# A nanobody against proteasome assembly chaperone 3

The target is proteasome assembly chaperone 3 from Saccharomycetaceae: MFHRESTVELPSQLGGGELSVLAIHFTNQVLLQLRYNGELDTTFEVSRQGLGQLHQMGSNGELRDTMADYKAVSKLGNSDDAKLPVVCTQLAELVFRTVVDGIETFEPRNLLVTMSSKLWYHGSHDFETLMFVLKTIKQMYT

The starting binder is a 113-residue nanobody: QVQLQESGGGLVQPGGSLRLSCAASGTTLRPLLMGWYRQAPGKERELVASISLGGWTKYAESVEGRFTISRDNVKNTLYLQMNSLKPEDTAMYYCRDDLDDSWGQGTQVTVSS

This is the structural model for those sequences.
Amino acid sequence: MFHRESTVELPSQLGGGELSVLAIHFTNQVLLQLRYNGELDTTFEVSRQGLGQLHQMGSNGELRDTMADYKAVSKLGNSDDAKLPVVCTQLAELVFRTVVDGIETFEPRNLLVTMSSKLWYHGSHDFETLMFVLKTIKQMYT
Amino acid sequence: QVQLQESGGGLVQPGGSLRLSCAASGTTLRPLLMGWYRQAPGKERELVASISLGGWTKYAESVEGRFTISRDNVKNTLYLQMNSLKPEDTAMYYCRDDLDDSWGQGTQVTVSS
């Protein structure tokens, strides 16, 4: 078991405020907290599927289903926000790749994400918020 | 460590279309955030469009409605479909892994009659 943590301020363009990130690594599970302005209000469990990607070919051959590797299940909170499962699967992709660099012979197959849904209330800046959060997490492991 | 190689640029008349591709290699991991950037002579490099692994996108205002970013996560390939091209779209176009700050060499797009 080990942990990583970081506390940063969101840029004012993203609504400002304090983001505290805590990641706790167990053998087969990672616990990730994204505390925004001291708050946590939502929990998802993300599991890595043993099947390859599911995809649907368009008329030009492009792959359309990028989410088939993960299953995200709400465990706490009453959010109907369809963005949150997509956020959680992208967090899982980053975290699971980071543990591989961290020397484990087993890939974790489970991420428990607890976060503040208020991180994602800024609408038009969701991509930039995702980038900021992903960079913050990546930097904890460098 | 990610190696990025763009293709698909060229000379095209105003109103025409091009499709840019960027192949990502040198890693077994899928890039989480990728983008297209452009630099015209005498100007700073600017964002054109970005896409996340989960399919979230962002477009520069100047290209919204005309350009479409997409990605093939199995092939690790990024695309930019450019329609209704204008002379002001003339630039060197670069592929970037936005998370790791890795750049391709660029592909030239020239829109001229």

The site is mostly helical. One stretch of the target presents Val86, Val87, Gln90, Glu93, Leu94 and Arg97, another presents Phe127, Glu128, Leu130, Met131, Leu134, Lys135 and Lys138, and a loop around Arg64 lies at the edge. All structures and binding outcomes here are computational estimates, and none has been measured.

Residues are numbered sequentially, not by an antibody scheme. Every substitution is in the binder, and each variant is made from and compared with the running best, initially the starting design.

## CDR2 and CDR3 along the helices

Do Trp56 to Tyr and Lys58 to Tyr compromise recognition of the target? Yes, predicted recognition is badly compromised. In CDR2, Trp56 covers a broad target patch that includes Val86, Val87, Phe127 and Leu130. Tyr56 hydrogen-bonds to target Asp126 but covers less. Tyr58 still touches target Phe127 but loses the lysine's salt bridge to Glu128, and binder Arg30 loses its salt bridges to target Asp69 and Glu93. Removing the long, basic side chain beside Glu128 may contribute, though neither substitution is isolated.

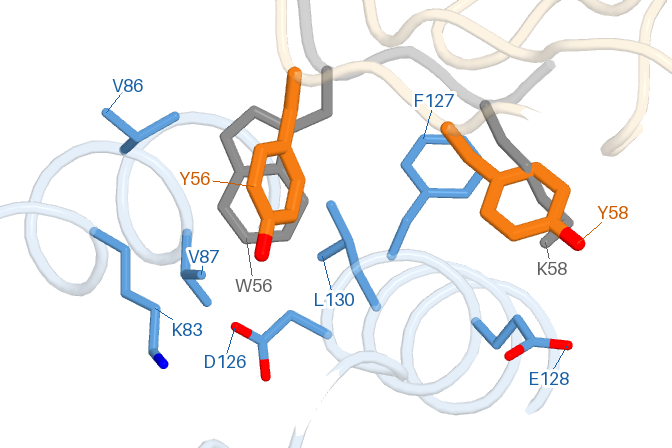
Trp56 to Tyr and Lys58 to Tyr near target Val86, Asp126, Phe127 and Glu128, with old side chains gray, new ones orange and target residues blue. Each close-up shows one of several predicted models, with close polar atoms joined by dashes; the discussion ignores those that don't recur across predictions.

Is binding lost with Gly54 to Tyr and Leu99 to Trp? Yes, predicted binding declines. Tyr54 reaches target Met67 and Thr89 and hydrogen-bonds to Glu93, but the glycine's backbone hydrogen bond to target Gln90 disappears. In CDR3, Trp99 keeps the leucine's contacts with target Leu134, Lys135 and Lys138 and adds Leu94. Binder Leu33 meanwhile leaves target Leu134, suggesting that the larger rings disturb the fit around them.

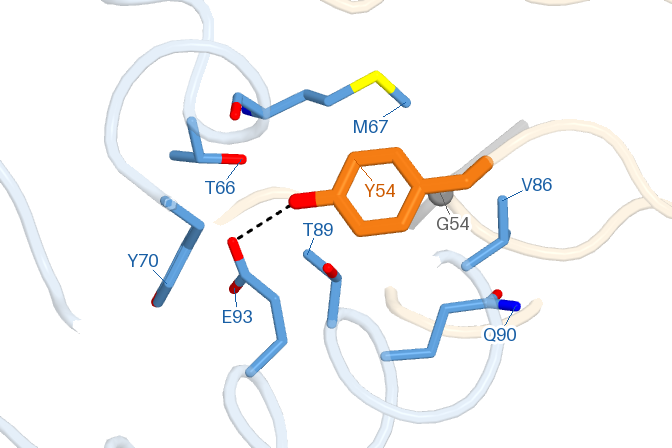
Gly54 to Tyr beside target Met67, Thr89, Gln90 and Glu93.

Should Leu29 to Thr, Ile51 to Asp and Ser52 to Gln be avoided? Together, yes: predicted binding drops steeply, and no reliable complex emerges. In the running best, Leu29 of CDR1 rests against target Arg97, Ser52 hydrogen-bonds to target Gln90, and Ile51 only grazes target Phe127. Position 51 usually faces a nanobody's core, so a charge there could unsettle CDR2, while glutamine may be too long for the serine's place.

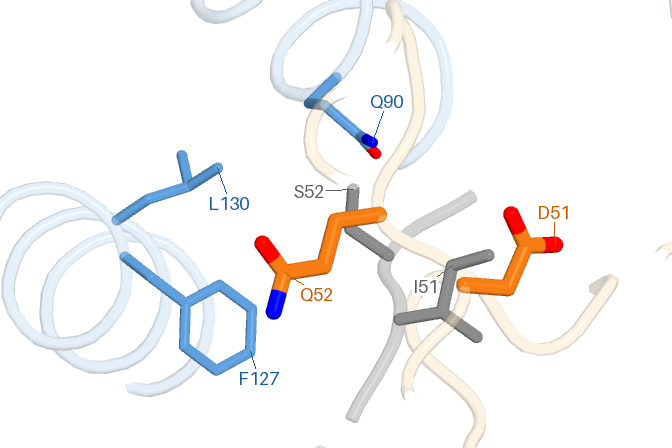
Ser52 to Gln and Ile51 to Asp, with target Gln90, Phe127 and Leu130.

Is the variant with Ile51 to Ser and Leu99 to Arg worth pursuing? No, it is predicted to bind far worse, with no dependable placement on the target. Serine removes hydrophobic bulk that probably supports CDR2. Arginine brings a positive charge to where Leu99 lies against target Lys135 and Lys138, so repulsion is another plausible cause.

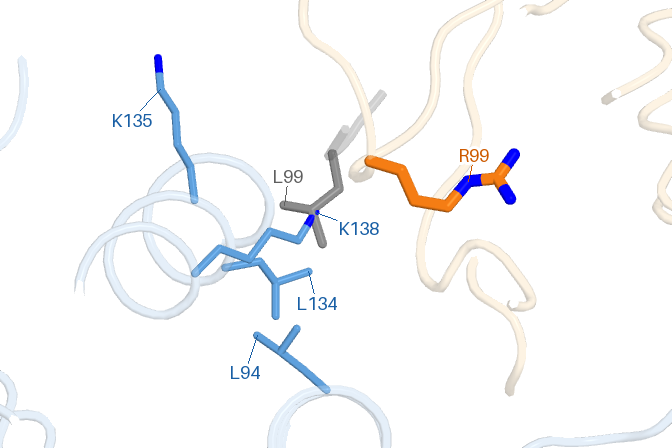
Leu99 to Arg near target Leu94, Leu134, Lys135 and Lys138.

Do Trp56 to Tyr, Lys58 to His and Asp98 to Leu compromise recognition? Yes, modelled recognition suffers, and the binder shifts on the target. Tyr56 now meets only target Val86 and Gln90, and His58 keeps Phe127 but loses Glu128. Leu98 gains contact with target Phe127 and Met131, where the aspartate hardly engaged, but binder Leu33 leaves target Leu134 and Arg30 loses both salt bridges. As with Tyr58, a ring may be a poor replacement for a long, basic side chain.

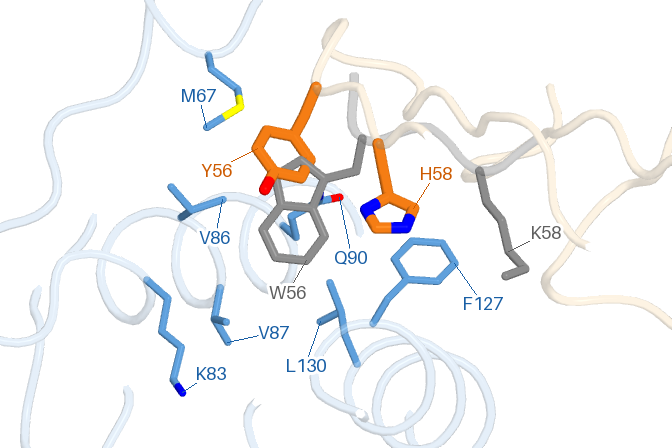
Trp56 to Tyr and Lys58 to His near target Val86, Gln90 and Phe127.

## CDR1 and CDR2 around target Gln90 and Arg97

Is binding lost with Arg30 to Gly, Ser52 to Asp and Gly54 to Leu? Yes, predicted binding falls sharply, leaving no trustworthy arrangement. Glycine removes the CDR1 side chain that pairs with target Asp69 and Glu93. The other substitutions put a charge and a bulky group at two positions that hydrogen-bond to target Gln90. Any of the three could be responsible.

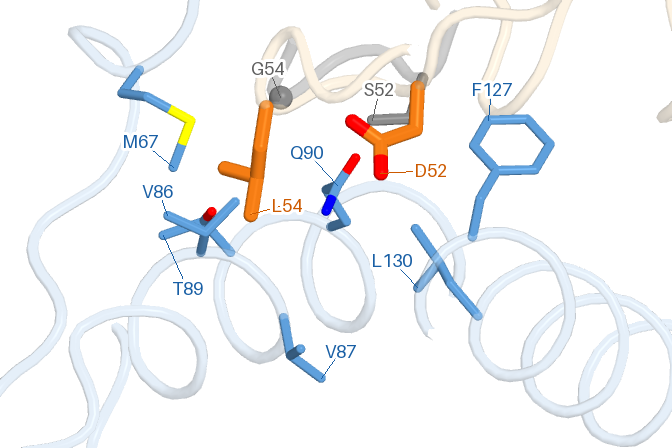
Gly54 to Leu and Ser52 to Asp, overlaid on the earlier design's pose, near target Val86, Gln90 and Phe127.

Should Leu32 to Trp and Ser52 to Met be avoided? As a pair, yes: computed binding drops. Trp32 touches the same target residues as the leucine, Glu93, Leu94 and Arg97. Met52 adds contact with target Leu130 but gives up the hydrogen bond to Gln90. Binder Asp101 gains a salt bridge to target Lys135, yet Arg30 loses its bonds to target Asp69 and Arg97, and Leu33 leaves target Leu134. The added bulk seems to cost more than it supplies.

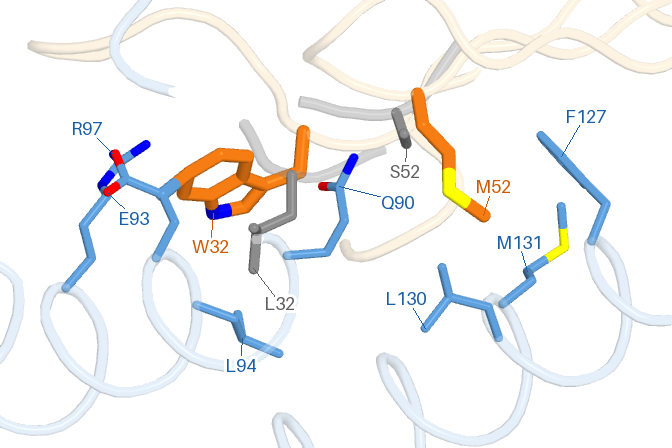
Leu32 to Trp and Ser52 to Met among target Gln90, Glu93, Leu94, Arg97 and Phe127.

Is the variant with Arg30 to Lys and Ser50 to Pro worth pursuing? No, it is expected to bind much worse. Lys30 keeps the backbone hydrogen bond to target Arg97 but trades the arginine's salt bridges for contacts with target Leu63 and Arg64. Pro50 touches target Phe127 as the serine does, while binder Lys58 loses that contact. These changes hardly explain so large a fall, although proline may distort the strand leading into CDR2.

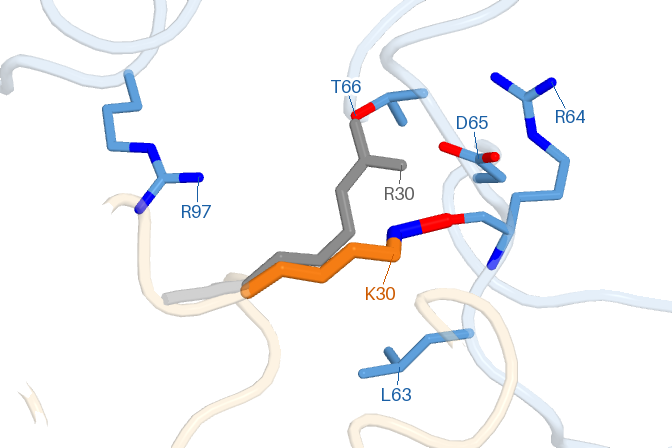
Arg30 to Lys, with the old binder overlaid on the new pose, near target Leu63, Arg64 and Arg97.

## CDR3 and the hydrophobic centre

Do Leu53 to Ala and Leu99 to Pro compromise recognition? Yes, predicted recognition is severely compromised, and no convincing complex forms. Alanine removes most of the side chain lying against target Glu93. Proline constrains the CDR3 backbone and probably cannot cover target Leu134 and the neighbouring lysines as leucine does.

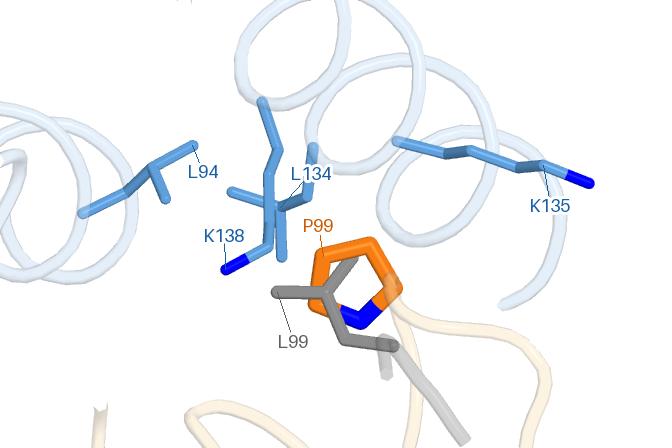
Leu99 to Pro near target Leu134, Lys135 and Lys138.

Is binding lost with Asp98 to Trp and Asp100 to Asn? Yes, modelled binding declines. Trp98 lies against target Met131 and Lys135, which the aspartate only brushes. Asn100 cannot keep the salt bridge to target Lys138, and binder Arg30 loses its backbone bond to target Arg97. Removing two negative charges beside these target lysines probably outweighs the new packing.

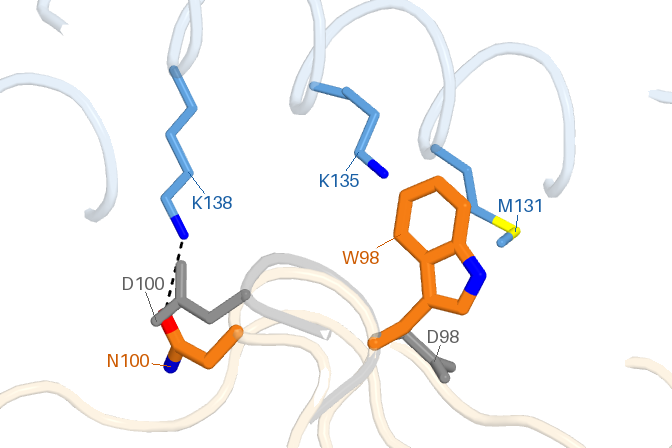
Asp98 to Trp and Asp100 to Asn beside target Met131, Lys135 and Lys138.

Should Leu53 to Ile, Trp56 to Tyr and Asp98 to Glu be avoided? No, together they boost predicted binding, and all three carry forward into a new running best. Ile53 keeps target Glu93 and adds Met67 and Gln90. Tyr56 covers most of the tryptophan's patch and hydrogen-bonds to the backbone of target Lys83. Glu98 remains peripheral but keeps its charge. Binder Arg30 exchanges its salt bridge with target Asp69 for a bond to the Arg64 backbone, and binder Arg96 no longer sits near the like charge of target Lys135.

No substitution earns the credit alone. Tyr56 also appears in two weaker variants, both lacking Lys58, so its value seems to depend on the accompanying changes.

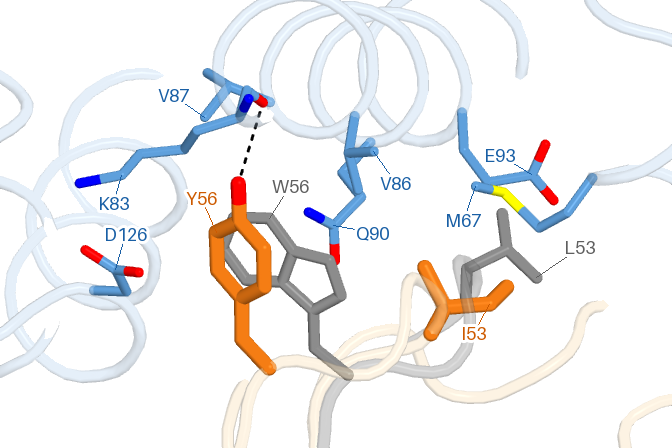
Trp56 to Tyr and Leu53 to Ile against target Met67, Lys83, Val86, Gln90 and Glu93.

Is the variant with Ser52 to Thr and Thr57 to Tyr worth pursuing? No, it is predicted to bind far worse. Thr52 preserves the serine's contacts with target Gln90 and Phe127, and residue 57 remains marginal, so the local contacts do not explain the result. Binder Tyr56 loses target Val87 and its bond to Lys83, and Leu33 leaves target Leu134, which may reflect a subtly displaced CDR2.

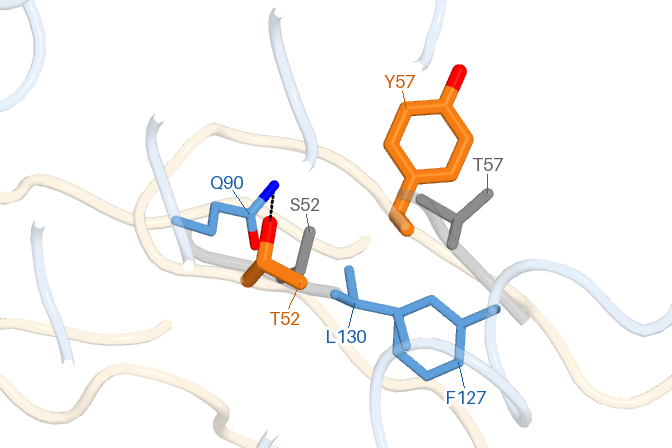
Ser52 to Thr and Thr57 to Tyr, with target Gln90, Phe127 and Leu130.

Do Leu33 to Asp and Leu99 to Ile compromise recognition? Yes, computed recognition deteriorates greatly, with no reliable binding mode. Leu33 of CDR1 sits among target Phe127, Met131 and Leu134, where burying a carboxylate should be costly. That is the likelier cause, but isoleucine's branching could also disturb Leu99's fit against target Leu134 and its backbone bond to Lys138.

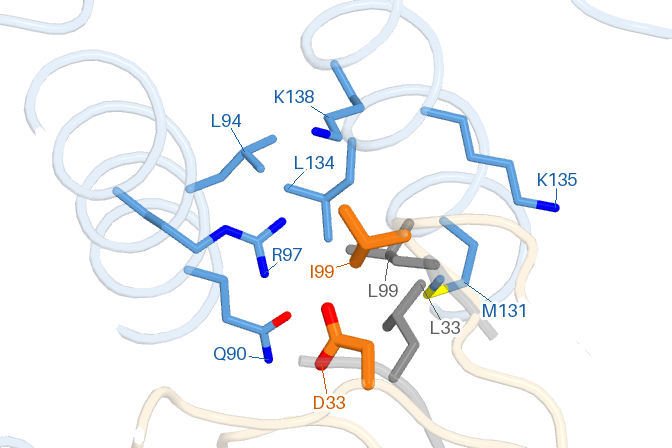
Leu99 to Ile and Leu33 to Asp near target Leu94, Met131, Leu134 and Lys138.

## The target's edge loop and the CDR2 face

Is binding lost with Arg30 to Trp, Ser52 to His and Tyr56 to Leu? Yes, predicted binding declines steeply, and the binder has no credible placement. In the running best, Arg30 hydrogen-bonds to target Gln56 and the Arg64 backbone, an arrangement tryptophan is unlikely to reproduce. His52 may crowd target Gln90, and Leu56 removes the aromatic ring from the patch around target Val86 and Phe127.

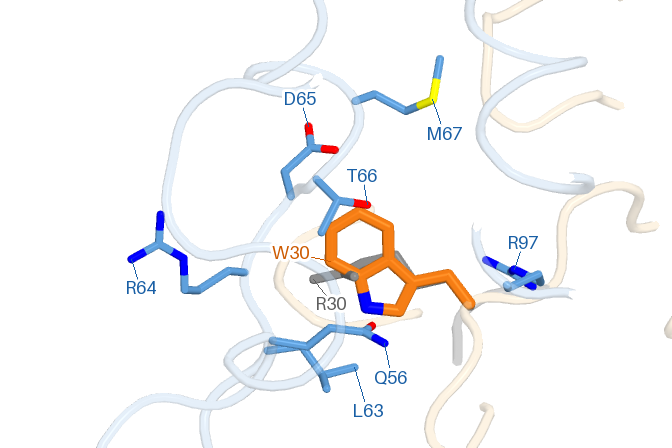
Arg30 to Trp, overlaid on the earlier design's pose, near target Gln56, Leu63, Arg64 and Arg97.

Should Arg30 to Asn, Gly54 to Val and Tyr56 to His be avoided? In combination, yes: expected binding drops heavily, and the complex is too uncertain to interpret. Asparagine may be too short to reach the target loop. Valine could hinder the backbone approach of residue 54 to target Gln90, and histidine is rather polar for the largely hydrophobic patch under Tyr56.

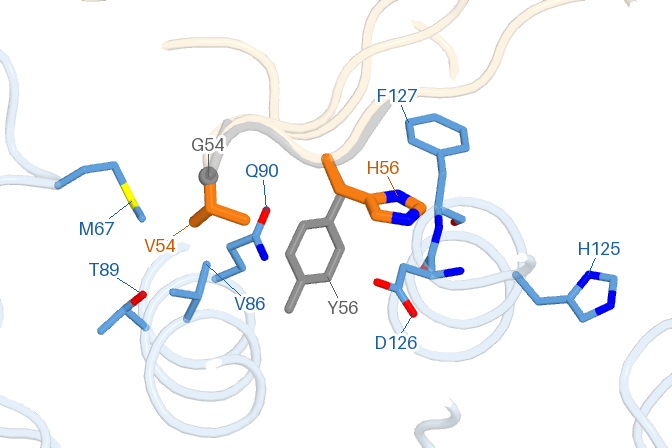
Tyr56 to His and Gly54 to Val, overlaid on the earlier design's pose, near target Val86, Gln90 and Phe127.

Is the variant with Ile53 to Val and Glu98 to Arg worth pursuing? No, it is modelled to bind far worse and finds no dependable orientation. Valine shortens the side chain touching target Met67, Gln90 and Glu93. Glu98 makes little direct contact, but reversing its charge near target Lys135 could introduce repulsion.

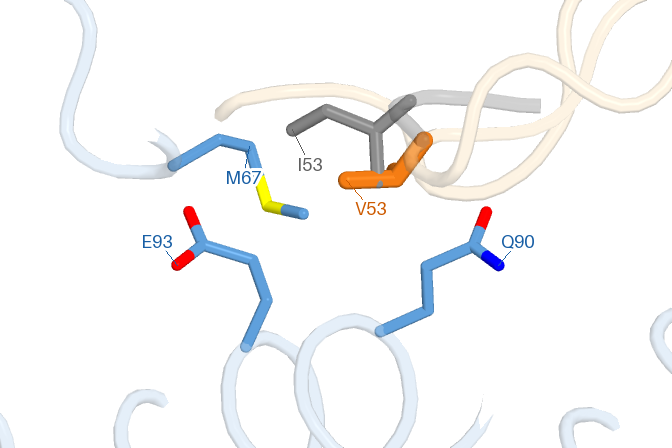
Ile53 to Val, overlaid on the earlier design's pose, beside target Met67, Gln90 and Glu93.

Do Tyr56 to Phe and Lys58 to Arg compromise recognition? No, predicted recognition improves, and both join the running best. Phe56 loses the hydrogen bond to target Lys83 but still touches it, along with Val86, Val87, Asp126, Phe127 and Leu130. Arg58 lies against target Phe127 and Glu128 without the lysine's salt bridge. Binder Leu99 trades its backbone bond to target Lys138 for packing. With polar bonds lost, the contacts do not readily explain the gain, though a better nonpolar fit is plausible.

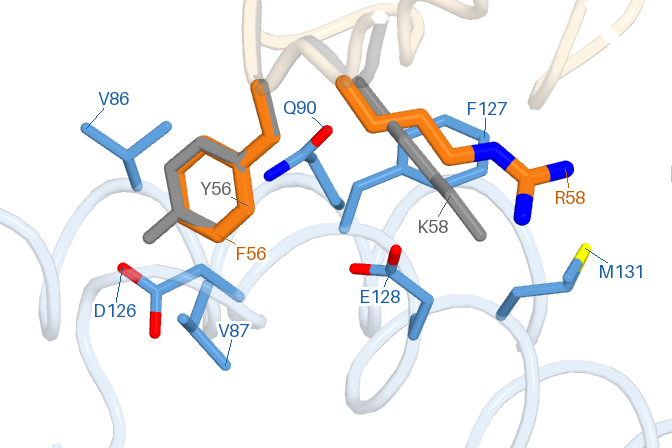
Tyr56 to Phe and Lys58 to Arg against target Val86, Val87, Phe127 and Glu128.

Is binding lost with Ser52 to Asn and Gly54 to Glu? Yes, predicted binding falls a long way, and no reliable complex remains. Both original residues hydrogen-bond to target Gln90. Larger replacements may crowd that approach, and Glu54 would also bring a negative charge near target Glu93.

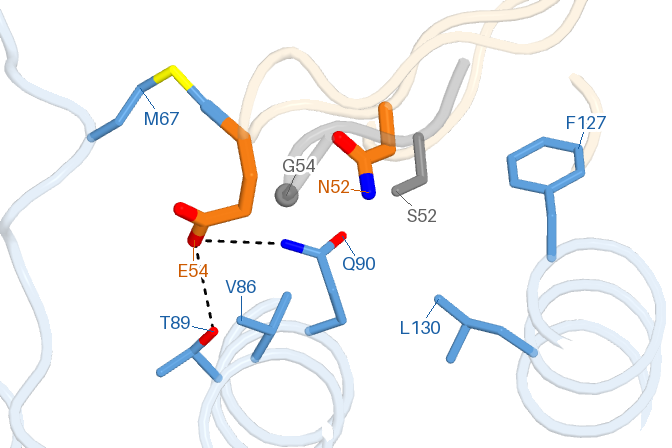
Gly54 to Glu and Ser52 to Asn near target Met67, Gln90 and Phe127.

## The whole interface

The best design overall carries Leu53 to Ile, Trp56 to Phe, Lys58 to Arg and Asp98 to Glu. It is predicted to bind far better than the start, with a confidently modelled interface.

Its sequence is: QVQLQESGGGLVQPGGSLRLSCAASGTTLRPLLMGWYRQAPGKERELVASISIGGFTRYAESVEGRFTISRDNVKNTLYLQMNSLKPEDTAMYYCRDELDDSWGQGTQVTVSS

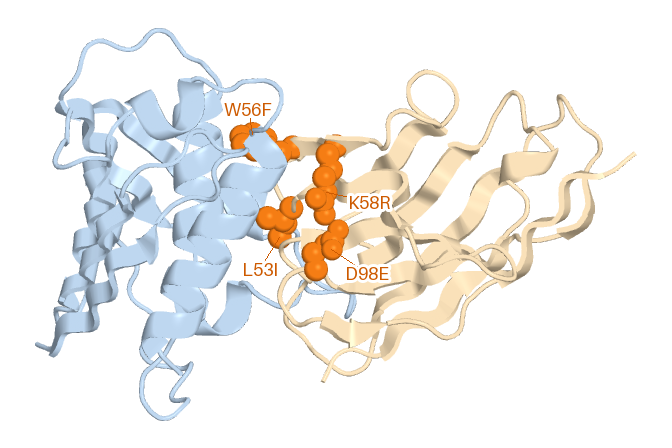
The final complex, with the target pale blue, the binder pale orange and side chains that differ from the start as orange spheres.

What does this target want from a binder? Since every variant combines substitutions, preferences at single positions are inferences. The predictions favor a hydrophobic centre: binder Leu33 against target Phe127, Met131 and Leu134, Leu32 against target Leu94, and Leu99 against target Leu134 and the lysines. In CDR2 they favor Ile53, a phenylalanine ring at 56 over target Val86, Val87 and Phe127, and small Ser52 and Gly54 bonding to target Gln90.

Around this centre, they favor binder Arg30 reaching the target loop, a long basic residue at 58 beside target Glu128, and acidic residues at 98 and 100 near target Lys135 and Lys138. They weigh against bulk at binder positions 52 and 54, polar replacements at 33 and 51, proline at 50 or 99, and positive charge at 98 or 99. Conservative changes that preserve this arrangement fare best, though even those can lower predicted binding.